Client: The target is a DUF7344 domain-containing protein from Natrialbaceae: MTEFPIVDENGIVRATPSADTVLELLANDRRRAVVAALDRHDENWMRVETLVERLSTTFETTEWKIELHHVHLPMLDDEGLVEYDDRNGTVRYYDCELVTDVLTAVERHAIG

The starting antibody Fv, numbered sequentially along each chain, is: VH: EVQLQQSGAELVKPGASVKLSCTASGFSITINEIHWVKQRPEKGLEWIGRIAPSKRNIKYDPKFQDKATITADTSSNTAYLQLSSLTSEDTAVYYCAGNDLGNLTYWGQGTTLTVSS VL: DIQMTQSPASLSASVGETVTITCRASGNIGIYVAWYQQKQGKSPQLLVYNADLLEDGVPSRFSGSGSGTQYSLKINSLQPEDFGSYYCQHQGEGPNTFGGGTKLEIK

Predicted complex (target, then binder):
Amino acid sequence: MTEFPIVDENGIVRATPSADTVLELLANDRRRAVVAALDRHDENWMRVETLVERLSTTFETTEWKIELHHVHLPMLDDEGLVEYDDRNGTVRYYDCELVTDVLTAVERHAIG
Amino acid sequence: EVQLQQSGAELVKPGASVKLSCTASGFSITINEIHWVKQRPEKGLEWIGRIAPSKRNIKYDPKFQDKATITADTSSNTAYLQLSSLTSEDTAVYYCAGNDLGNLTYWGQGTTLTVSS
Amino acid sequence: DIQMTQSPASLSASVGETVTITCRASGNIGIYVAWYQQKQGKSPQLLVYNADLLEDGVPSRFSGSGSGTQYSLKINSLQPEDFGSYYCQHQGEGPNTFGGGTKLEIK
Repeated sequence: MTEFPIVDENGIVRATPSADTVLELLANDRRRAVVAALDRHDENWMRVETLVERLSTTFETTEWKIELHHVHLPMLDDEGLVEYDDRNGTVRYYDCELVTDVLTAVERHAIG
Repeated sequence: EVQLQQSGAELVKPGASVKLSCTASGFSITINEIHWVKQRPEKGLEWIGRIAPSKRNIKYDPKFQDKATITADTSSNTAYLQLSSLTSEDTAVYYCAGNDLGNLTYWGQGTTLTVSS
Repeated sequence: DIQMTQSPASLSASVGETVTITCRASGNIGIYVAWYQQKQGKSPQLLVYNADLLEDGVPSRFSGSGSGTQYSLKINSLQPEDFGSYYCQHQGEGPNTFGGGTKLEIK
């Protein structure tokens, strides 16, 4: 079994998700867009308000914002890929080599 | 517990270069950011720039872009600030600071740089 | 790039008084302002972030407020240990510039 560690702010392994887990996290179009925005961002964290703003041209509904707060960010947090701080309104994103590779492969085969 | 340990005081001549270091413990610079801040007594705090090593991204205040070079060595958990073509205006205390979700929560003790003939 | 204009540059007050330090941004930065305290000979310490949230361990006599372009740090019932310099910083997009600072002297 190949393991794909996620490393925390202290250099300690946060999680070692299976390939199946990573692919399931990235199978949803909206959740994949969230992860892509975080992965491409210049810092390892982002304000949720900024994340919503950047994705609002793609997903412009109140339902999307509810999904983000109640489904997508919690799912990513549960698997250790992000740390979602609802009170501060921030998301910290952690590196996973397989996540980056999957995102890159999807972009390579997209029309853009 | 997070600590940022900076290199010791430096006394250098005008025209030289210097490389200041900031070594973190309890805090991974690979997945976080290190900021550099200059303080001259009469000018307060000046933000120089920051490095996000895992993003391979460095940002500078434009007025330091030709003066400062920020680098990192993730294997030693150390960030560096190199200052070139030193003048008396570079005499200052230089701080490194660690970003915690957008806030400069962790600060090094500062390194005093004196540029003198 | 955003410039932070901080006032006053210096301030003298007695123990027990309430003081307010202000900071104005040259453009809208929402709530993304932090405040720092720097005691003589020491590194800065974060007091307030997101304009009005206190960092853990900061006494409740400190409070921040503001949004858009105008921000304040208020210190109620000044204590001797509050002597030092105070800086605002914008934490929005672009260079994260500091205000010019306020030196608070306790009479």

Consultant: Every structure here is predicted, and every outcome comes from comparing modelled interfaces, not from measurement.

Client: The first step is VH S28P/L101W. S28 touches target E9 and N10, with a backbone hydrogen bond to E9, while L101 rests against target W45 and R92. Would the complex be more or less stable?

Consultant: Less stable, by prediction, so the starting design remains our template. No reliable pose emerges. Proline may disturb the backbone bond, or tryptophan may be too bulky.

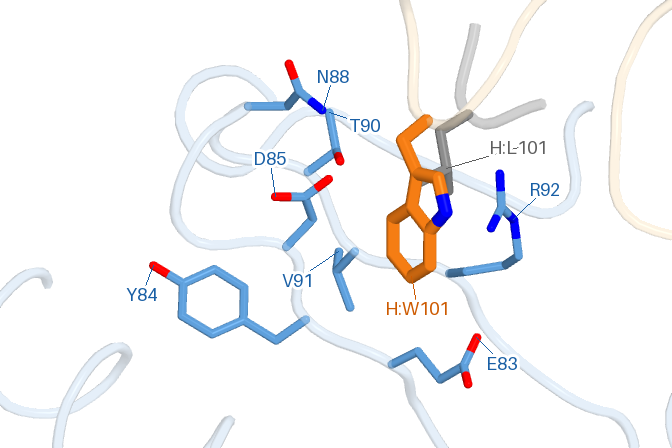
VH L101W near target T90 and R92, with the old side chain gray, the new one orange and target residues blue. These views use one predicted model apiece and draw its polar contacts as dashes; the text counts only contacts that most of the models share.

Client: Next is VH I31R/L101M. I31 touches target D8 and E9 and bonds to N44 through its backbone; L101 meets target W45 and R92. Is binding increased, decreased or unchanged?

Consultant: Predicted binding is greatly increased, and this becomes the template. R31 adds a salt bridge to target D95 and a backbone bond to R92. M101 keeps leucine's contacts and adds target T90 and N88. Backbone bonds from VH F27 and S28 are lost. A positive charge among acids and a flexible hydrophobic chain could both help, but their contributions can't be separated.

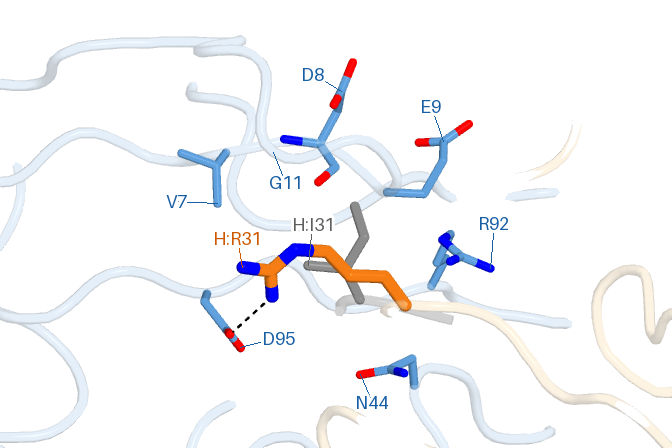
VH I31R beside target E9, R92 and D95.

Client: What happens with VH S28L and VL N50S? S28 now hydrogen-bonds to the target's E9 backbone and touches N10; N50 bonds to both backbone and side chain of target N88.

Consultant: Binding is expected to deteriorate sharply. L28 keeps only the N10 contact, and S50 just one bond to N88. VH M101 also loses target W45 and N88, suggesting that the loosening spreads.

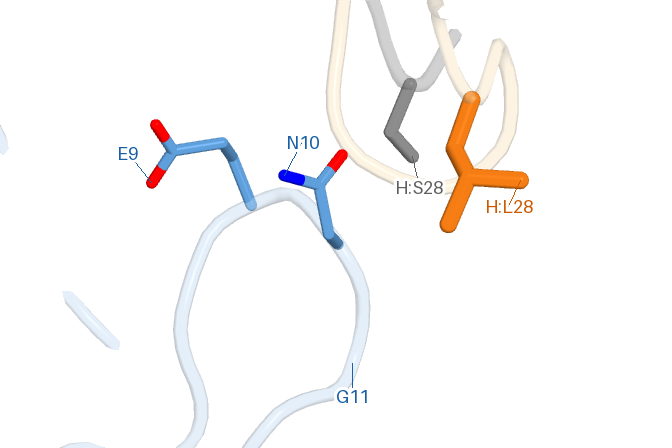
VH S28L beside target E9, N10 and G11.

Client: VH G102 only grazes target W45 and R47, while VL N50 holds target N88. Would VH G102L with VL N50W make the complex more or less stable?

Consultant: Far less stable in the prediction, with no dependable pose. Both mutations add bulk, so crowding is a plausible cause.

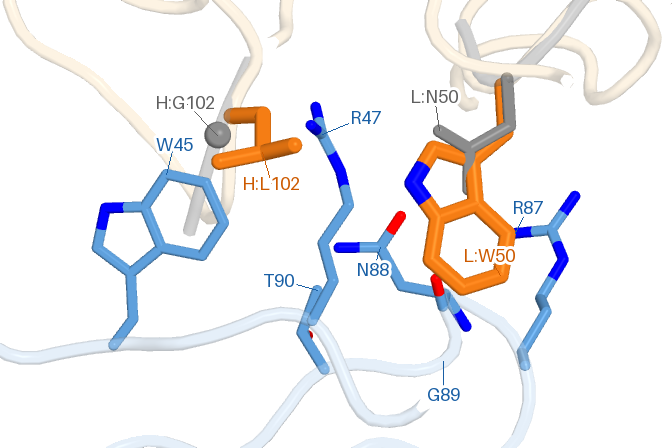
VL N50W and VH G102L, overlaid on the earlier pose, near target W45, R47 and N88.

Client: How would you classify VH K55D with VL Y32D? K55 hydrogen-bonds to the target backbone at L38, D39 and H41. Y32 lies against target R47 and bonds to E49.

Consultant: Computed binding is greatly decreased, and the pose is uncertain. Aspartate cannot donate lysine's hydrogen bonds, and both new acids probably face repulsion from acidic target residues.

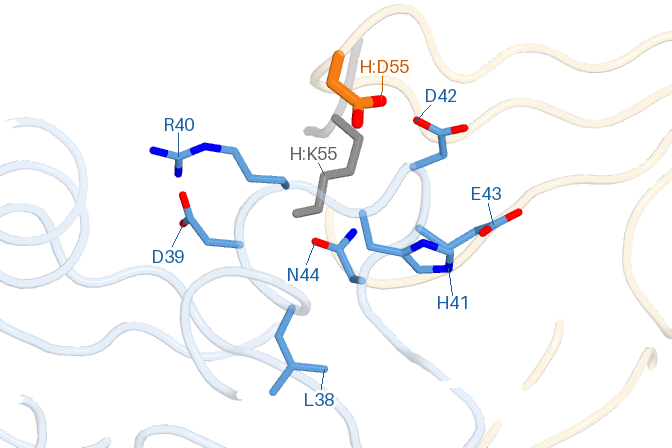
VH K55D, overlaid on the earlier pose, along target L38 through N44.

Client: What does VH R31L/N57G do to binding? R31 forms the salt bridge with target D95, and N57 touches and hydrogen-bonds to target D42.

Consultant: The prediction is a steep decline. L31 retains the backbone bonds and the contact with target E9 but loses the salt bridge, while G57 hardly reaches D42. Either lost polar interaction could be responsible.

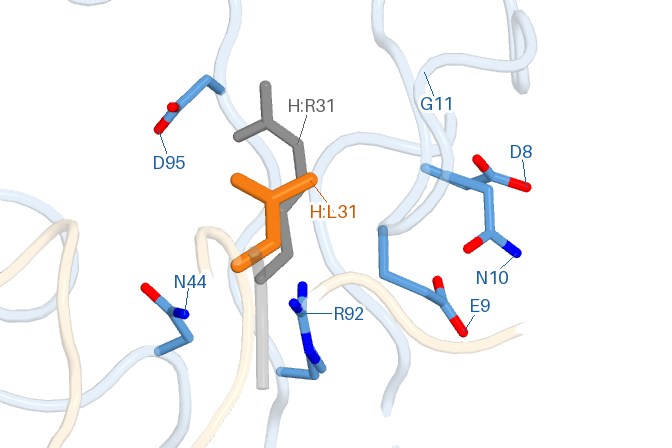
VH R31L near target E9, N44, R92 and D95.

Client: Consider VH E33H/M101T. E33 touches target E43 and hydrogen-bonds to W45; M101 contacts target W45, N88, T90 and R92. More stable or less?

Consultant: Much less stable, as modelled, with no trustworthy pose. Histidine may miss the W45 bond, and short, branched threonine may not cover the surface that methionine does.

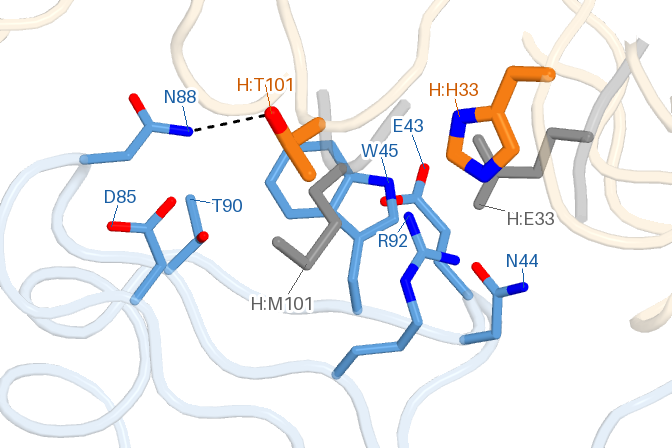
VH E33H/M101T near target E43, W45, T90 and R92.

Client: VH E33N/K55F replaces the partner of target W45 and the lysine holding the target's L38, D39 and H41 backbone. Increased, decreased or unchanged?

Consultant: Predicted binding is strongly decreased, and no clear arrangement emerges. Phenylalanine's ring cannot replace those hydrogen bonds, and asparagine may fall short of W45.

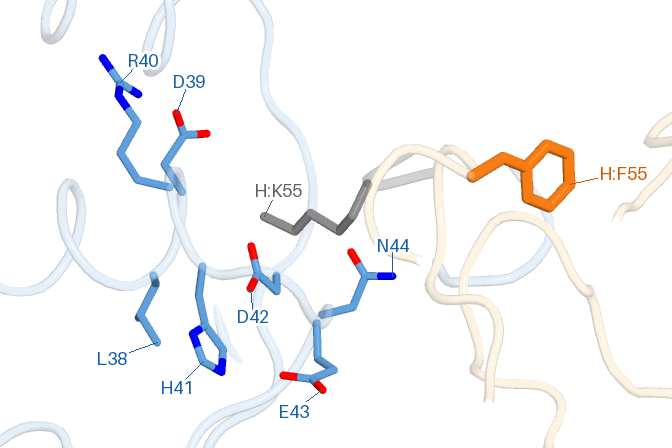
VH K55F, overlaid on the earlier pose, near target L38, D39 and H41.

Client: What happens with VH E33Q and VL L54V? E33 sits against target E43 and bonds to W45, while L54's backbone bonds to target R87.

Consultant: Binding is expected to deteriorate badly, and the contacts can't be placed reliably. Removing a negative charge beside E43 looks attractive, but glutamate may be the better hydrogen-bond acceptor for W45. The VL mutation could also contribute.

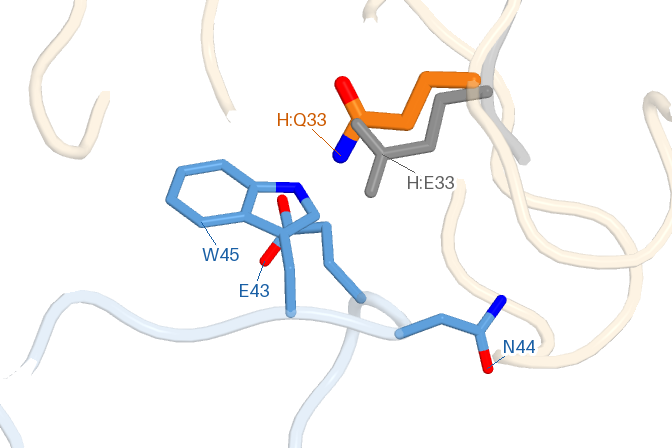
VH E33Q, overlaid on the earlier pose, beside target E43, N44 and W45.

Client: The next step pairs VH K55R with VL Y32M. K55 grips the target backbone at L38, D39 and H41; Y32 contacts target R47 and E49. Would stability rise or fall?

Consultant: It is predicted to rise, and both mutations join the template. R55 bonds to the D39 and H41 backbone, and M32 keeps R47 while giving up E49. Elsewhere, VH S28 loses its contacts, but VH T30 meets target E9 and VH R31 gains salt bridges to target E9 and E83. The benefit may come from that resettling, with arginine preserving a positive donor at VH 55.

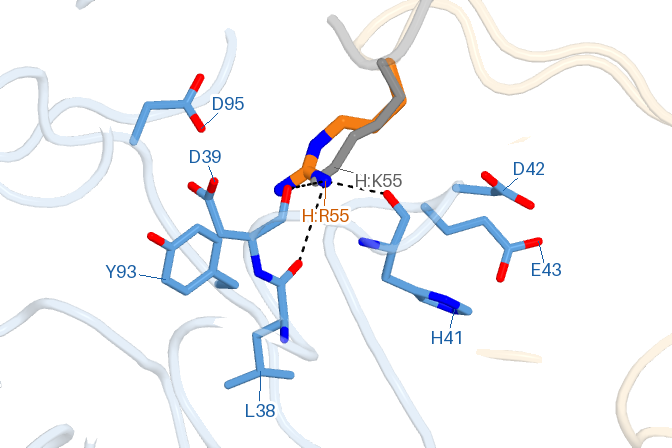
VH K55R near target D39, H41, D42 and E43.

Client: Classify VH R50Q/R55Y. R50 makes a salt bridge with target E43, and R55 bonds to the target's D39 and H41 backbone.

Consultant: Modelled binding is greatly decreased, without a convincing pose. Removing two positive charges probably costs much of the attraction to this acidic loop.

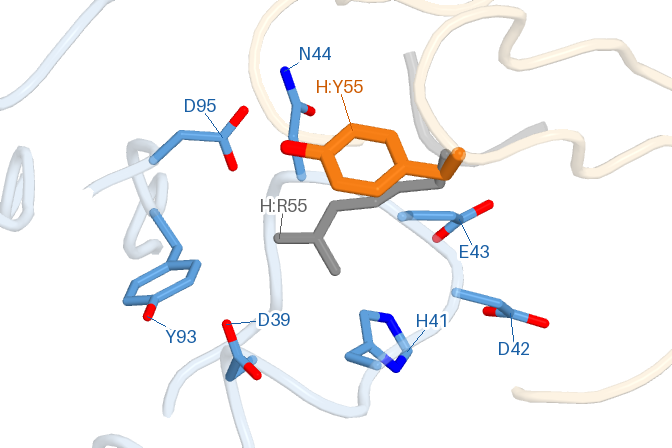
VH R55Y near target D39, H41, D42 and E43.

Client: And if the binder carries VH R55P with VL M32N? R55 holds that same loop, and M32 leans on target R47.

Consultant: Expected binding drops sharply, and the pose is unresolved. Proline lacks arginine's donors and may bend the binder's loop, while asparagine offers R47 less nonpolar surface.

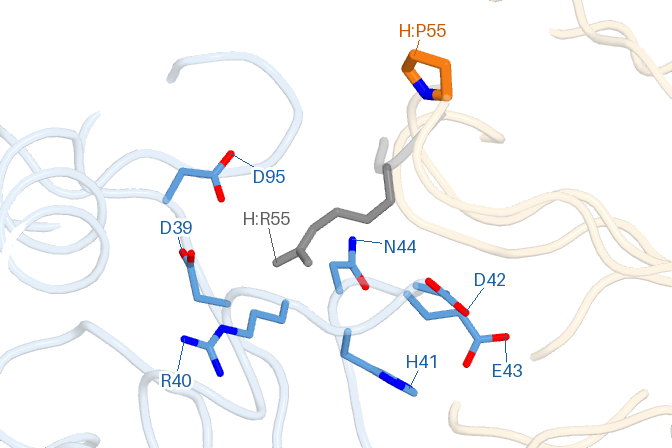
VH R55P, overlaid on the earlier pose, near target D39, H41 and D42.

Client: VH R50 pairs with target E43, while VL E93 touches target T50 and pairs with R54. Is the complex more or less stable with VH R50S and VL E93Y?

Consultant: Far less stable, by prediction. There is no reliable pose to inspect, but each mutation removes a salt-bridge partner, which is the likely cost.

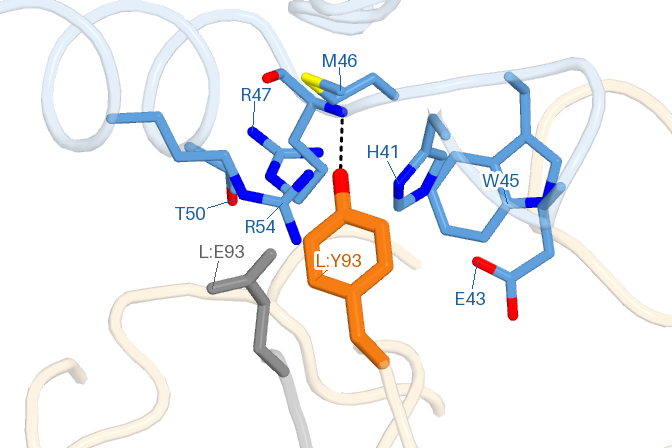
VL E93Y near target R47, T50 and R54.

Client: Now VH I34M with VL Y49F. I34 has no consistent target contact, and framework residue Y49 hydrogen-bonds to target N88. Increased, decreased or unchanged?

Consultant: Predicted binding is increased, and both enter the template. M34 still makes no lasting contact, and F49, lacking the hydroxyl, only brushes N88. The contacts don't explain this gain.

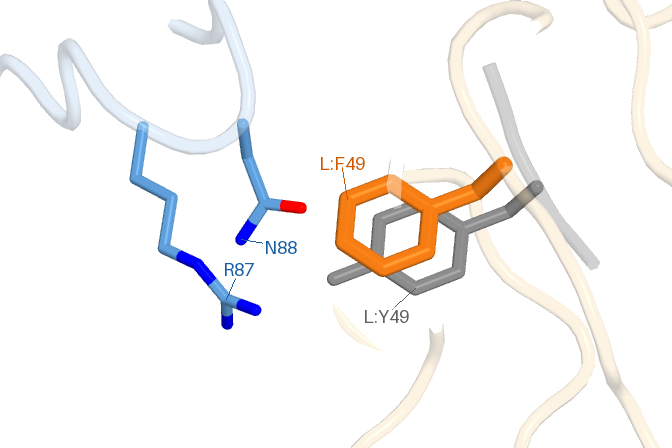
VL Y49F beside target R87 and N88.

Client: What happens with VH R31Y and VL M32I? R31 now forms salt bridges with target E9 and E83 and bonds to N44, R92 and Y94. M32 rests on target R47.

Consultant: Binding is predicted to deteriorate markedly. Y31 touches target E9 and G11 and keeps the R92 bond, but loses both salt bridges and the other bonds. I32 still meets R47, so the lost charge is the likelier cause, though contacts also shift elsewhere.

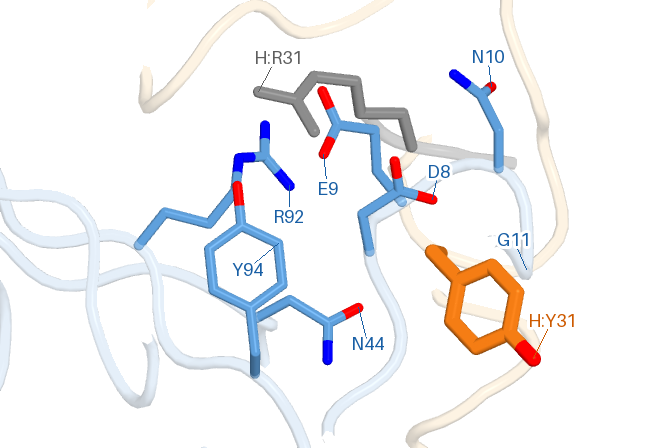
VH R31Y near target E9, G11, R92 and Y94.

Client: VH G102 now bonds to target R47 through its backbone, and VL L53 skims target R87. Would VH G102D with VL L53E leave the complex more or less stable?

Consultant: Much less stable, as computed. D102 gains a salt bridge to R47 and touches target W45, while E53 finds no steady partner. However, VH R55, VL N50 and VL Q91 each lose a hydrogen bond to the target. The new pair seems to disrupt more than it adds.

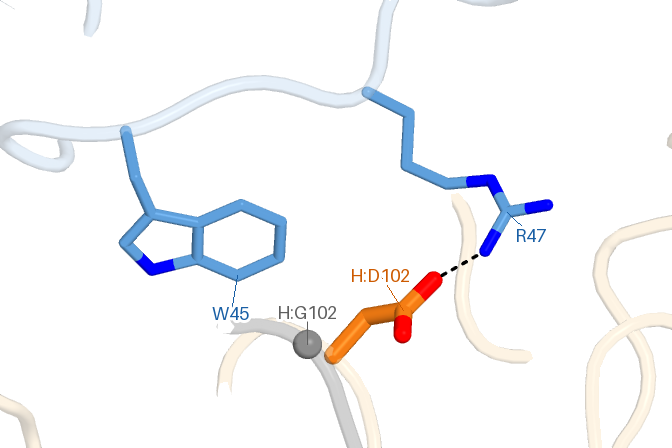
VH G102D beside target W45 and R47.

Client: How do you classify VH R31E/G102S? R31 pairs with target E9 and E83, and G102's backbone holds target R47.

Consultant: Predicted binding is greatly decreased, with no settled pose. Glutamate probably repels those acids, and even serine may crowd position 102.

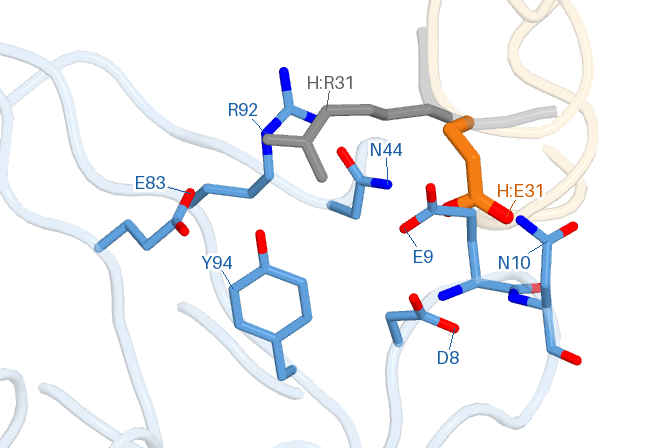
VH R31E, overlaid on the earlier pose, near target E9, E83 and R92.

Client: Which design comes out best overall?

Consultant: The one carrying VH I31R/I34M/K55R/L101M and VL Y32M/Y49F. Its interface is confidently modelled, and it is predicted to bind far better than the start: VH: EVQLQQSGAELVKPGASVKLSCTASGFSITRNEMHWVKQRPEKGLEWIGRIAPSRRNIKYDPKFQDKATITADTSSNTAYLQLSSLTSEDTAVYYCAGNDMGNLTYWGQGTTLTVSS VL: DIQMTQSPASLSASVGETVTITCRASGNIGIMVAWYQQKQGKSPQLLVFNADLLEDGVPSRFSGSGSGTQYSLKINSLQPEDFGSYYCQHQGEGPNTFGGGTKLEIK

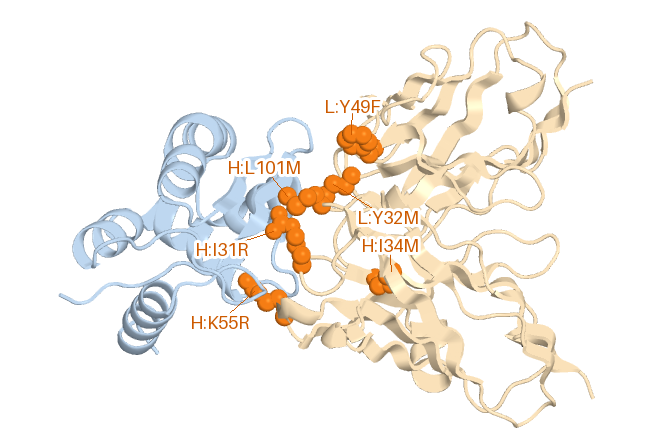
The final complex, with the target pale blue, the binder pale orange and side chains that differ from the start as orange spheres.

Client: What does this target want from a binder?

Consultant: The predictions favor positive charges facing its acidic patches. That means arginine at VH 31 for target E9 and E83, arginine at VH 50 for target E43, and arginine or lysine at VH 55 for the target's D39 and H41 backbone. VH N57 and K59 hold target D42 alongside them.

They also favor retaining glutamate at VH 33 for target W45 and at VL 93 for target R54. Flexible methionine suits VH 101, against target T90 and R92, and VL 32, against target R47. Around R47, glycine at VH 102 and the polar VL N50 and Q91 supply hydrogen bonds.

Variants fare poorly in the predictions when they neutralize or reverse the charges at VH 31, 50 or 55, replace VH E33, enlarge VH G102, or gain one salt bridge at the expense of several hydrogen bonds. Because every step pairs two mutations, each single-position preference remains an inference.